On the bacterial UPF0102 protein E6J67_15185, a helix lies beside a short strand and the loop leading into it. Together they offer a binder small and hydrophobic side chains, a few charges and an exposed stretch of backbone. This was the surface covered by the nanobody followed here.

Target sequence: MTKARFGALGEEAAAGLLRAGGYRIVARNHRCRLGEVDIIAERGELLVFVEVRTRATSLFGSPEETVDPRKQRRVIAAARDYLAHRGGRGKAARFDVIAVVDGPQGPALTHFENAFDV

Starting nanobody: QVQLVESGGGLVQAGASLRLSCAASGSLDSVRILYMGWYRQAPGKQRELVAAINTDSGSTNYADSVKGRFTISRDRAKNMVYLQMNSLKPEDTAVYYCNFIFKRFPLYFASWGQGTQVTVSS

Folding the sequences together gives this model.
């Protein structure tokens, strides 16, 4: 379906934007019992947990405002699980949102750094 | 709109070489291309990065499975990106997609091509 295909292409575009910014993708779709996170990326001593938000409409709130507290808790839980079991301990952690909207030229993206705190 | 068209795919025997090309056309005014990449997708698998180049720094990124065999390059004047594929293996069989990330202030955009088939027979 177009929506599922857009979601997959949107996530790949988000990964590409991170790579263009000098990040290295270290994990995708990390899941644990209490949560999940779409992309985990690093740059130097910074480890970034990225939620990718895809949208099908032109109706807008700020994308960082659309990641509700429940979703934030799930991303934070997945981040803690990653740090405990996969690596990256000792690095500074940051939580980002990349908003992706379907547009006339393909996916349009905005990267909100440090979108929410623990 | 920026449109991407891949070419250069085909059927070859293992050990052969192919060169893929991707041309960008359309409305390129006020566009800054940040990233050019090649991805591939085999049947039943997810689309994966093959090679990419950051246009500002010139830094390249390759999947481990293609390092030493594939080379990404670009022609800035023609807004083209290339993938030289040497020592091809049956595992390289896939549809290859070109991807650009560009900025048209204040937003970033992604554009994908339609894909070109590469088939490597043993």

Each mutant was made from the best design so far, called the template, and compared with it. All structures, like all gains, losses and ties in affinity, were computed rather than measured. Numbering runs sequentially along each chain.

## Mutant 1: positions 108 and 109

The first mutant had arginine in place of Tyr108 and methionine in place of Phe109, both in the binder's CDR3 loop. Tyr108 had rested against the target's Leu17 and Leu109, sharing a backbone hydrogen bond with the latter, while Phe109 lay on target Ala108.

Predicted binding was far weaker, and no reliable model of the complex emerged. Arginine is plausibly a poor partner for two leucines, though either replacement could have been responsible.

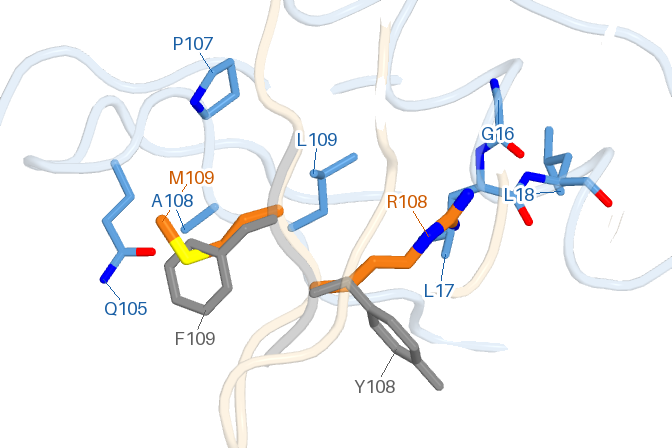
Arginine and methionine in place of Tyr108 and Phe109, overlaid on the template's pose, with old side chains gray, new ones orange and target residues, including Leu17, Ala108 and Leu109, blue. Here and below, any dashes link polar atoms that lie close in one sampled model; the text counts only contacts that most of the models share.

## Mutant 2: positions 107 and 108

Arginine in place of Tyr108 returned, now with glycine in place of Leu107. The tyrosine had covered the two target leucines, whereas Leu107 only grazed the target's Ala108, Leu109 and Thr110.

Predicted affinity fell sharply, leaving the binder's placement uncertain. The shared arginine was a natural suspect, although glycine may also have loosened the loop.

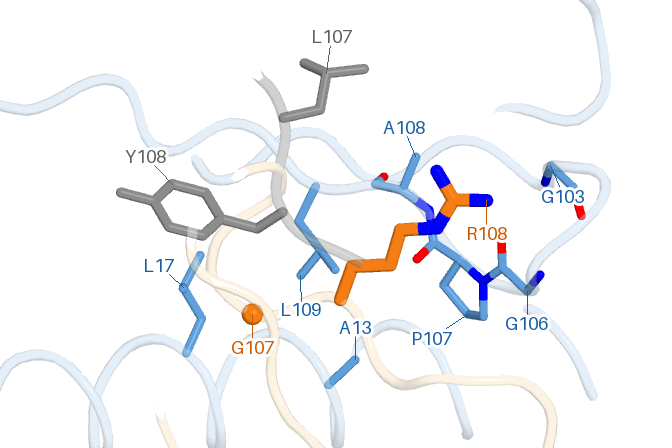
Glycine and arginine in place of Leu107 and Tyr108, overlaid on the template's pose near target Leu17, Ala108 and Leu109.

## Mutant 3: positions 35 and 107

Phenylalanine went in place of Tyr35, a CDR1 residue lying against Gly16, Arg19 and Ala20 of the target helix, and tryptophan in place of the loosely engaged Leu107.

This mutant was expected to be a weaker binder. Phe35 kept target Arg19 and Ala20 but lost Gly16, and Trp107 reached target Leu59 and Phe60, outside the main site. Both replacements favored nonpolar contact, perhaps where it was of little use.

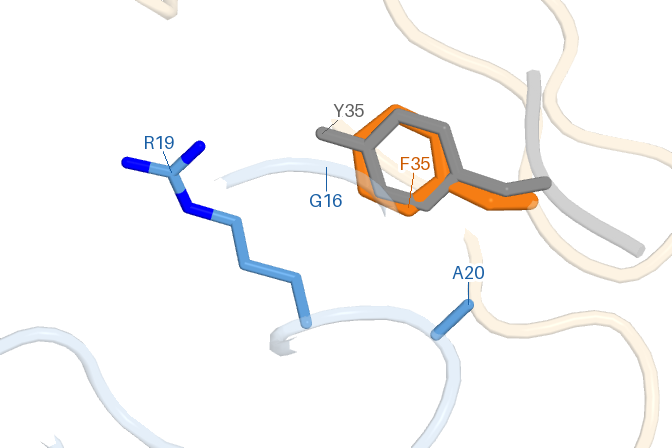
Phenylalanine in place of Tyr35, beside target Gly16, Arg19 and Ala20.

## Mutant 4: positions 101 and 107

Phenylalanine was put in place of both Ile101 and Leu107. The CDR3 isoleucine had nestled against the target's Ala13, Gly16 and Leu17, while the leucine skimmed the strand.

The pair was predicted to destabilize the complex severely, and no dependable pose was found. An aromatic ring may have been too bulky for the isoleucine's seat, but it was not tested alone.

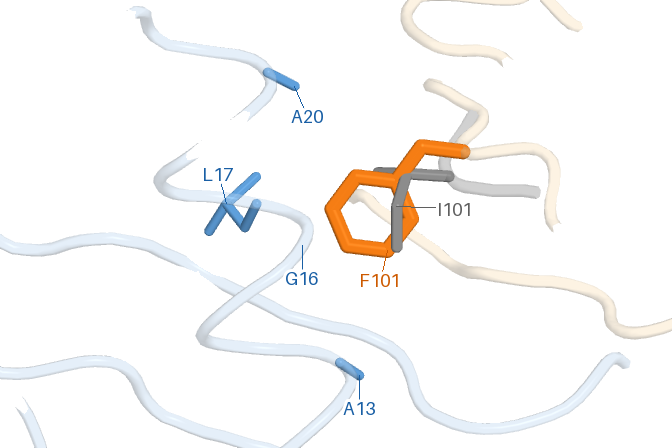
Phenylalanine in place of Ile101, with target Ala13, Gly16, Leu17 and Ala20.

## Mutant 5: position 107

Here the only replacement was glutamine in place of Leu107, which had brushed the target's Ala108, Leu109 and Thr110.

Predicted affinity rose, and this mutant became the template. Gln107 made only a glancing contact with target Ala108, so the contacts did not explain the gain. A polar side chain may simply have suited a position with so little packing.

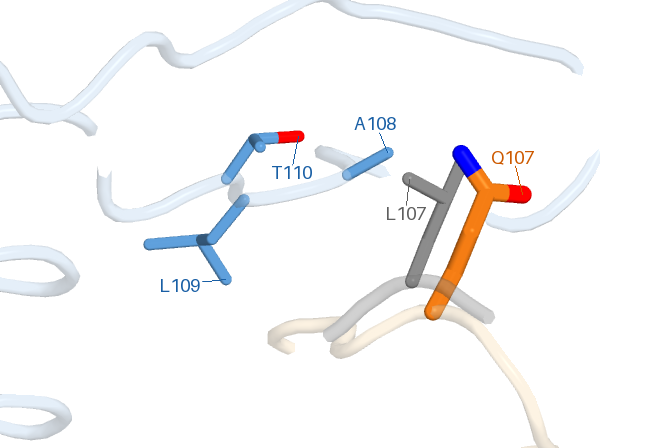
Glutamine in place of Leu107, next to target Ala108, Leu109 and Thr110.

## Mutant 6: positions 35 and 61

This mutant carried arginine in place of Tyr35 and histidine in place of Asn61 in CDR2. The tyrosine had pressed on the target helix around Arg19, a residue the asparagine scarcely reached.

Predicted binding was much weaker, with no trustworthy pose. Repulsion between the new arginine and target Arg19 was a reasonable explanation, though the histidine could have contributed.

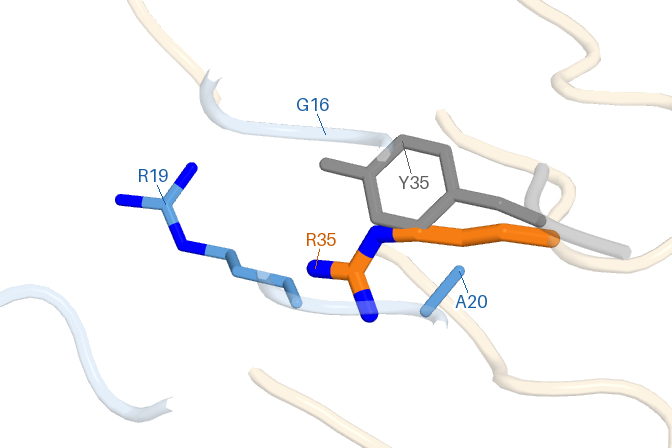
Arginine in place of Tyr35, near target Gly16, Arg19 and Ala20.

## Mutant 7: positions 35 and 108

Next came methionine in place of Tyr35 and arginine in place of Tyr108. The first ring had covered target Gly16, Arg19 and Ala20, and the second target Leu17.

The combination was expected to reduce affinity greatly, and the binder could not be placed reliably. Arg108 had now fared badly with three different partners, which suggested, without isolating it, that charge was unwelcome on this hydrophobic patch.

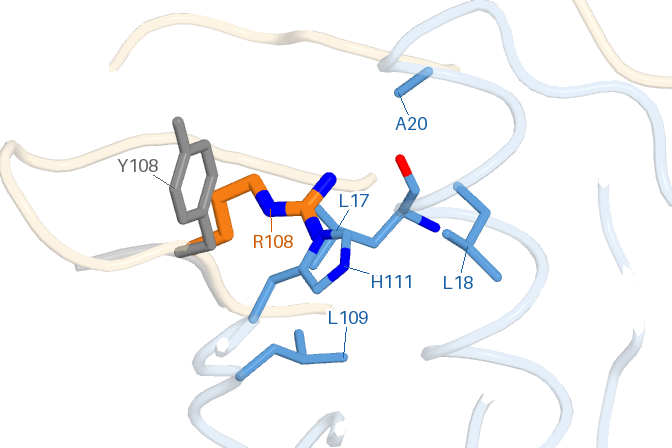
Arginine in place of Tyr108, overlaid on the template's pose near target Leu17 and Leu109.

## Mutant 8: position 101

Leucine was tried in place of Ile101, its isomer, which had touched the target's Ala13, Gly16 and Leu17.

Predicted affinity fell steeply. Of those partners, Leu101 kept only Leu17. Since size and hydrophobicity hardly changed, shape was the likely cause: isoleucine branches closer to the backbone, and apparently filled the shallow space over the target's alanine and glycine.

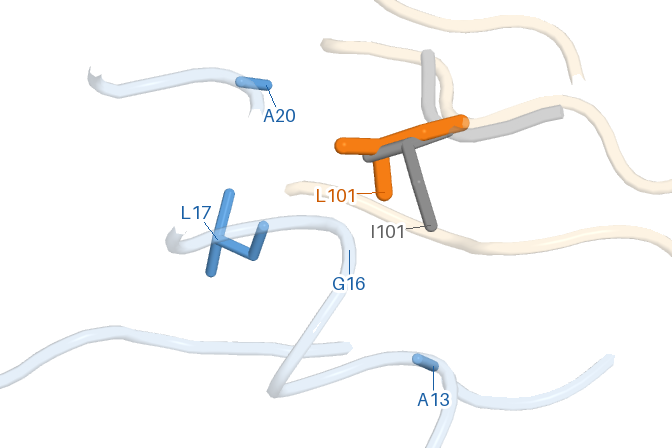
Leucine in place of Ile101, with target Ala13, Gly16, Leu17 and Ala20.

## Mutant 9: positions 35 and 109

Glutamate went in place of Tyr35, which had lain on target Gly16, Arg19 and Ala20, and tyrosine in place of Phe109, which had leaned on target Gln105 and Ala108.

Predicted binding was stronger, and both replacements joined the template. Glu35 formed a salt bridge with target Arg19, while Tyr109 kept the old ring's contacts. Binder Tyr39 gained a hydrogen bond to that arginine, and binder Gln107 settled on target Ala108 and bonded to the backbone of target Leu109. Binder Asn54 lost its bond to the backbone of target Ala20. Charge pairing was an attractive explanation, but the two replacements could not be credited separately.

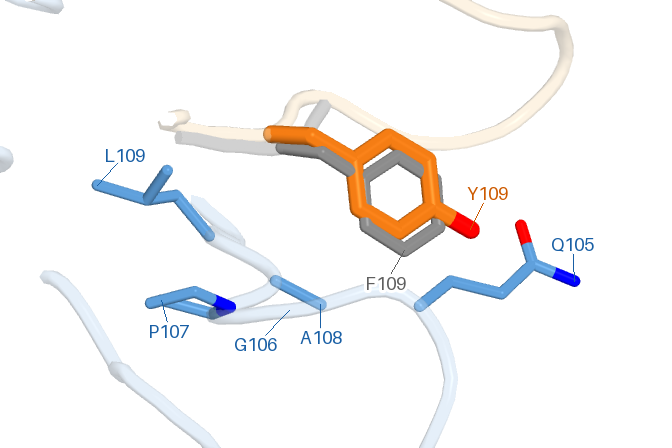
Tyrosine in place of Phe109, alongside target Gln105, Pro107 and Ala108.

## Mutant 10: positions 34 and 104

This mutant had phenylalanine in place of Leu34 in CDR1 and leucine in place of Arg104 in CDR3. Leu34 had sat against target Ala20, and Arg104 had just reached target Gln105.

It was expected to be a far weaker binder. With no credible pose, the cause stayed open. The ring may have crowded the helix, or leucine may have been ill suited to a polar edge.

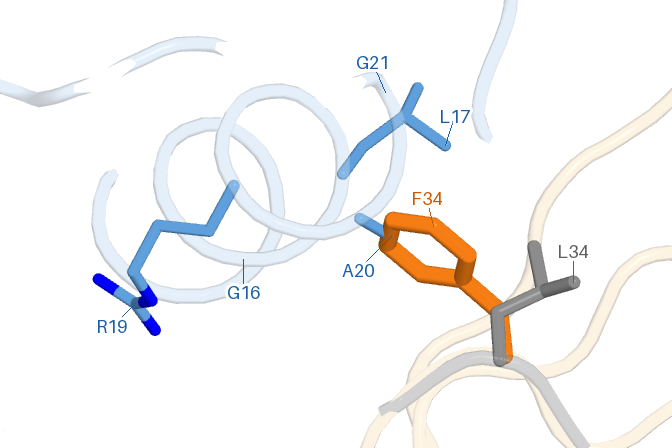
Phenylalanine in place of Leu34, overlaid on the template's pose near target Arg19 and Ala20.

## Mutant 11: positions 34 and 108

Proline was put in place of Leu34, the neighbor of target Ala20, and histidine in place of Tyr108, which had covered target Leu17 and paired with the backbone of target Leu109.

Predicted affinity dropped a long way, and the pose was unresolved. Proline could have distorted CDR1, while the smaller, more polar histidine ring may have covered the leucine poorly.

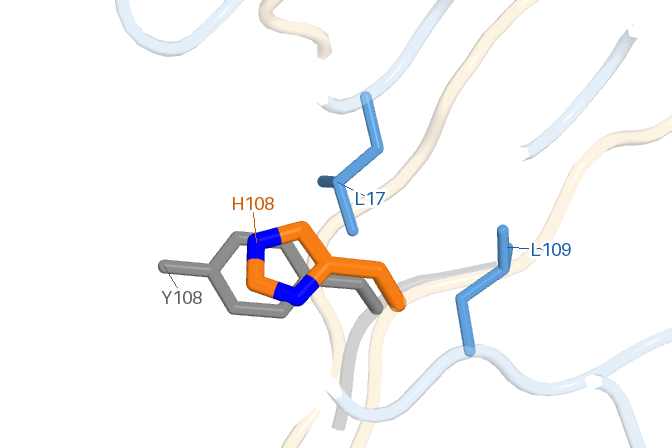
Histidine in place of Tyr108, overlaid on the template's pose beside target Leu17 and Leu109.

## Mutant 12: positions 35 and 110

Glycine went in place of Glu35, the salt bridge partner of target Arg19, and leucine in place of Ala110 in CDR3, whose backbone bonded to that of target Pro107.

These replacements were predicted to destabilize the complex greatly. Leu110 kept the backbone bond and reached target Ala13, which binder Ile101 no longer touched. Gly35 merely grazed target Ala20. Binder Tyr39 switched its hydrogen bond from target Arg19 to Glu12, and binder Asn54 regained its bond to target Ala20. Releasing the arginine was probably costly, and the leucine may have crowded the isoleucine.

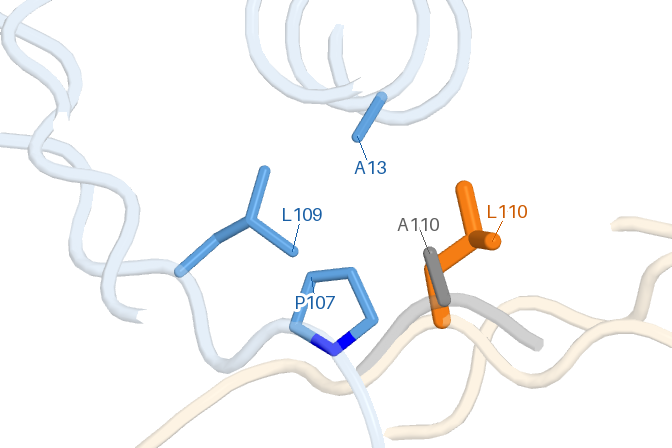
Leucine in place of Ala110, with target Ala13, Pro107 and Leu109.

## Mutant 13: position 109

Asparagine was tried in place of Tyr109, whose ring had rested on the target's Gln105 and Ala108.

Predicted binding became far weaker. Asn109 made a hydrogen bond to the backbone of target Pro107, but the ring's packing vanished, and binder Gln107 lost its hold on target Ala108 and Leu109. The aromatic residue seemed both to cover the target and to steady its own neighbors.

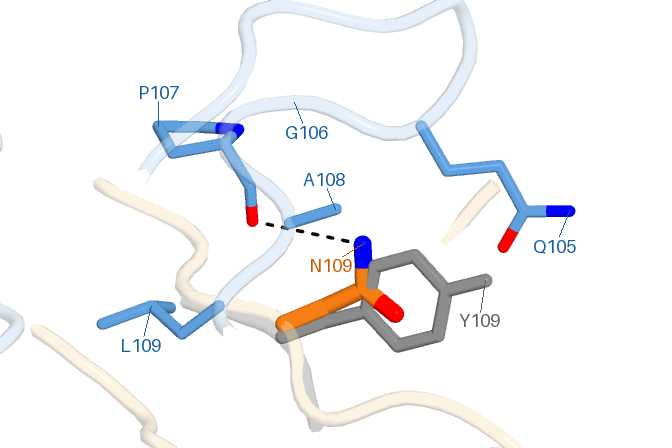
Asparagine in place of Tyr109, near target Gln105, Pro107 and Ala108.

## Mutant 14: positions 35 and 107

Tyrosine returned in place of Glu35, together with isoleucine in place of Gln107. The glutamate had paired with target Arg19. The glutamine had touched target Ala108 and hydrogen bonded to the target's Thr110 and Leu109 backbone.

A large fall in predicted affinity followed. Tyr35 lay on target Arg19 and Ala20, and Ile107 on target Ala108, but the polar links at both positions were gone, probably the main cost. Binder Ile101 also lost target Ala13, although binder Asn54 recovered its bond to target Ala20.

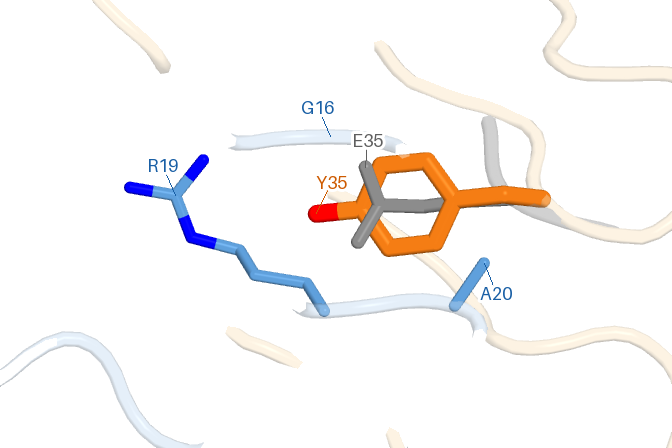
Tyrosine in place of Glu35, beside target Gly16, Arg19 and Ala20.

## Mutant 15: positions 56 and 107

Arginine went in place of both Asp56, a CDR2 residue with no lasting target contact, and Gln107, which had hydrogen bonded to the target strand.

Predicted affinity was essentially unchanged, and the template was kept. Arg107 retained only the bond to target Thr110, and Arg56 found no steady partner. Binder Asn54 bonded to the backbone of target Arg19 and Ala20, and binder Glu35 reached target Gly16, while binder Leu49 left target Arg19. Gains and losses may have cancelled.

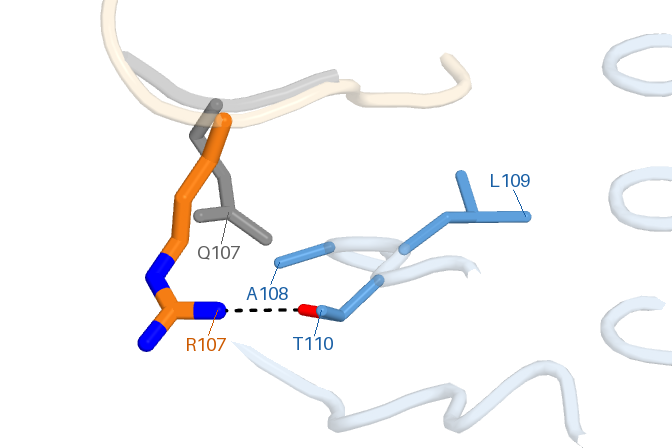
Arginine in place of Gln107, next to target Ala108, Leu109 and Thr110.

## Mutant 16: positions 54 and 109

This mutant had glycine in place of Asn54, which had lightly touched target Ala20 from CDR2, and threonine in place of Tyr109, which had covered target Gln105 and Ala108.

It was expected to be a much weaker binder, and gave no reliable pose. That fitted the apparent need for a ring at binder position 109, though a more flexible CDR2 might also have mattered.

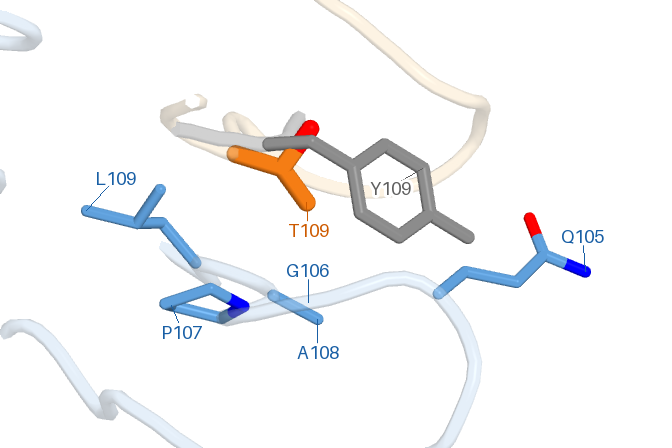
Threonine in place of Tyr109, overlaid on the template's pose near target Gln105 and Ala108.

## Mutant 17: positions 102 and 106

Tryptophan was put in place of Phe102 and glycine in place of Pro106. Neither CDR3 residue had made persistent contact with the target.

The pair was expected to enhance affinity, and both were adopted. Trp102 only brushed target Gln105, and Gly106 had no steady partner. Elsewhere, the backbone of binder Gln1 bonded to target Gln105 and binder Tyr108 regained its packing against target Leu109, while binder Gln107 let go of target Ala108 and Thr110. Direct contacts explained little, so the benefit may have come from a change in loop shape.

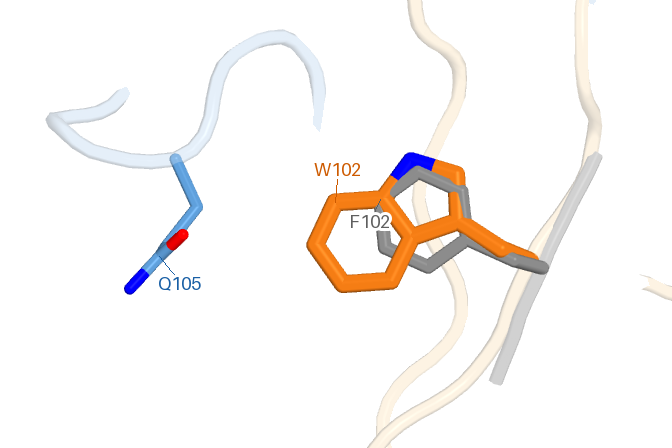
Tryptophan in place of Phe102, with target Gln105.

## What the predictions favored

Mutant 17 was the best design, with far stronger predicted binding than the start and a confidently modelled interface. It carried Glu35, Trp102, Gly106, Gln107 and Tyr109.

Final nanobody: QVQLVESGGGLVQAGASLRLSCAASGSLDSVRILEMGWYRQAPGKQRELVAAINTDSGSTNYADSVKGRFTISRDRAKNMVYLQMNSLKPEDTAVYYCNFIWKRFGQYYASWGQGTQVTVSS

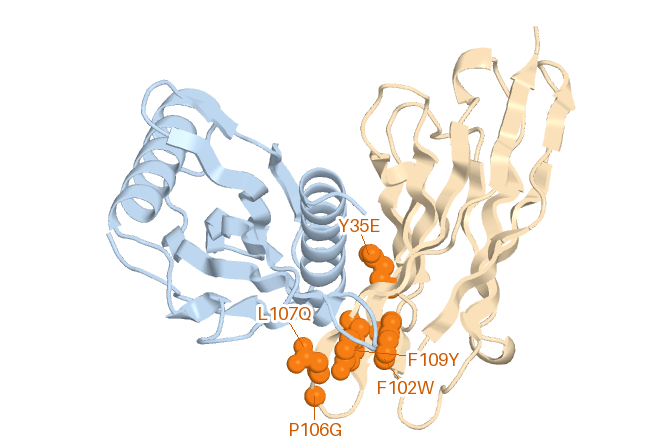
The final complex, with the target pale blue, the binder pale orange and side chains that differ from the start as orange spheres.

Against the target helix, the predictions favored isoleucine at binder position 101, fitted to target Ala13, Gly16 and Leu17, and glutamate at binder position 35, holding target Arg19 alongside the binder's Tyr39 and Leu49. The binder's framework residues Arg47 and Trp112, never varied, covered target Leu9.

Along the target strand and loop, they favored tyrosine at binder position 108, an aromatic ring at 109 and a long polar side chain at 107, with binder residues 108 and 110 supplying backbone hydrogen bonds. The clearest binder changes to avoid were leucine at 101 and a small polar residue at 109. Paired replacements also argued against arginine or histidine at 108, and against giving up the negative charge at 35.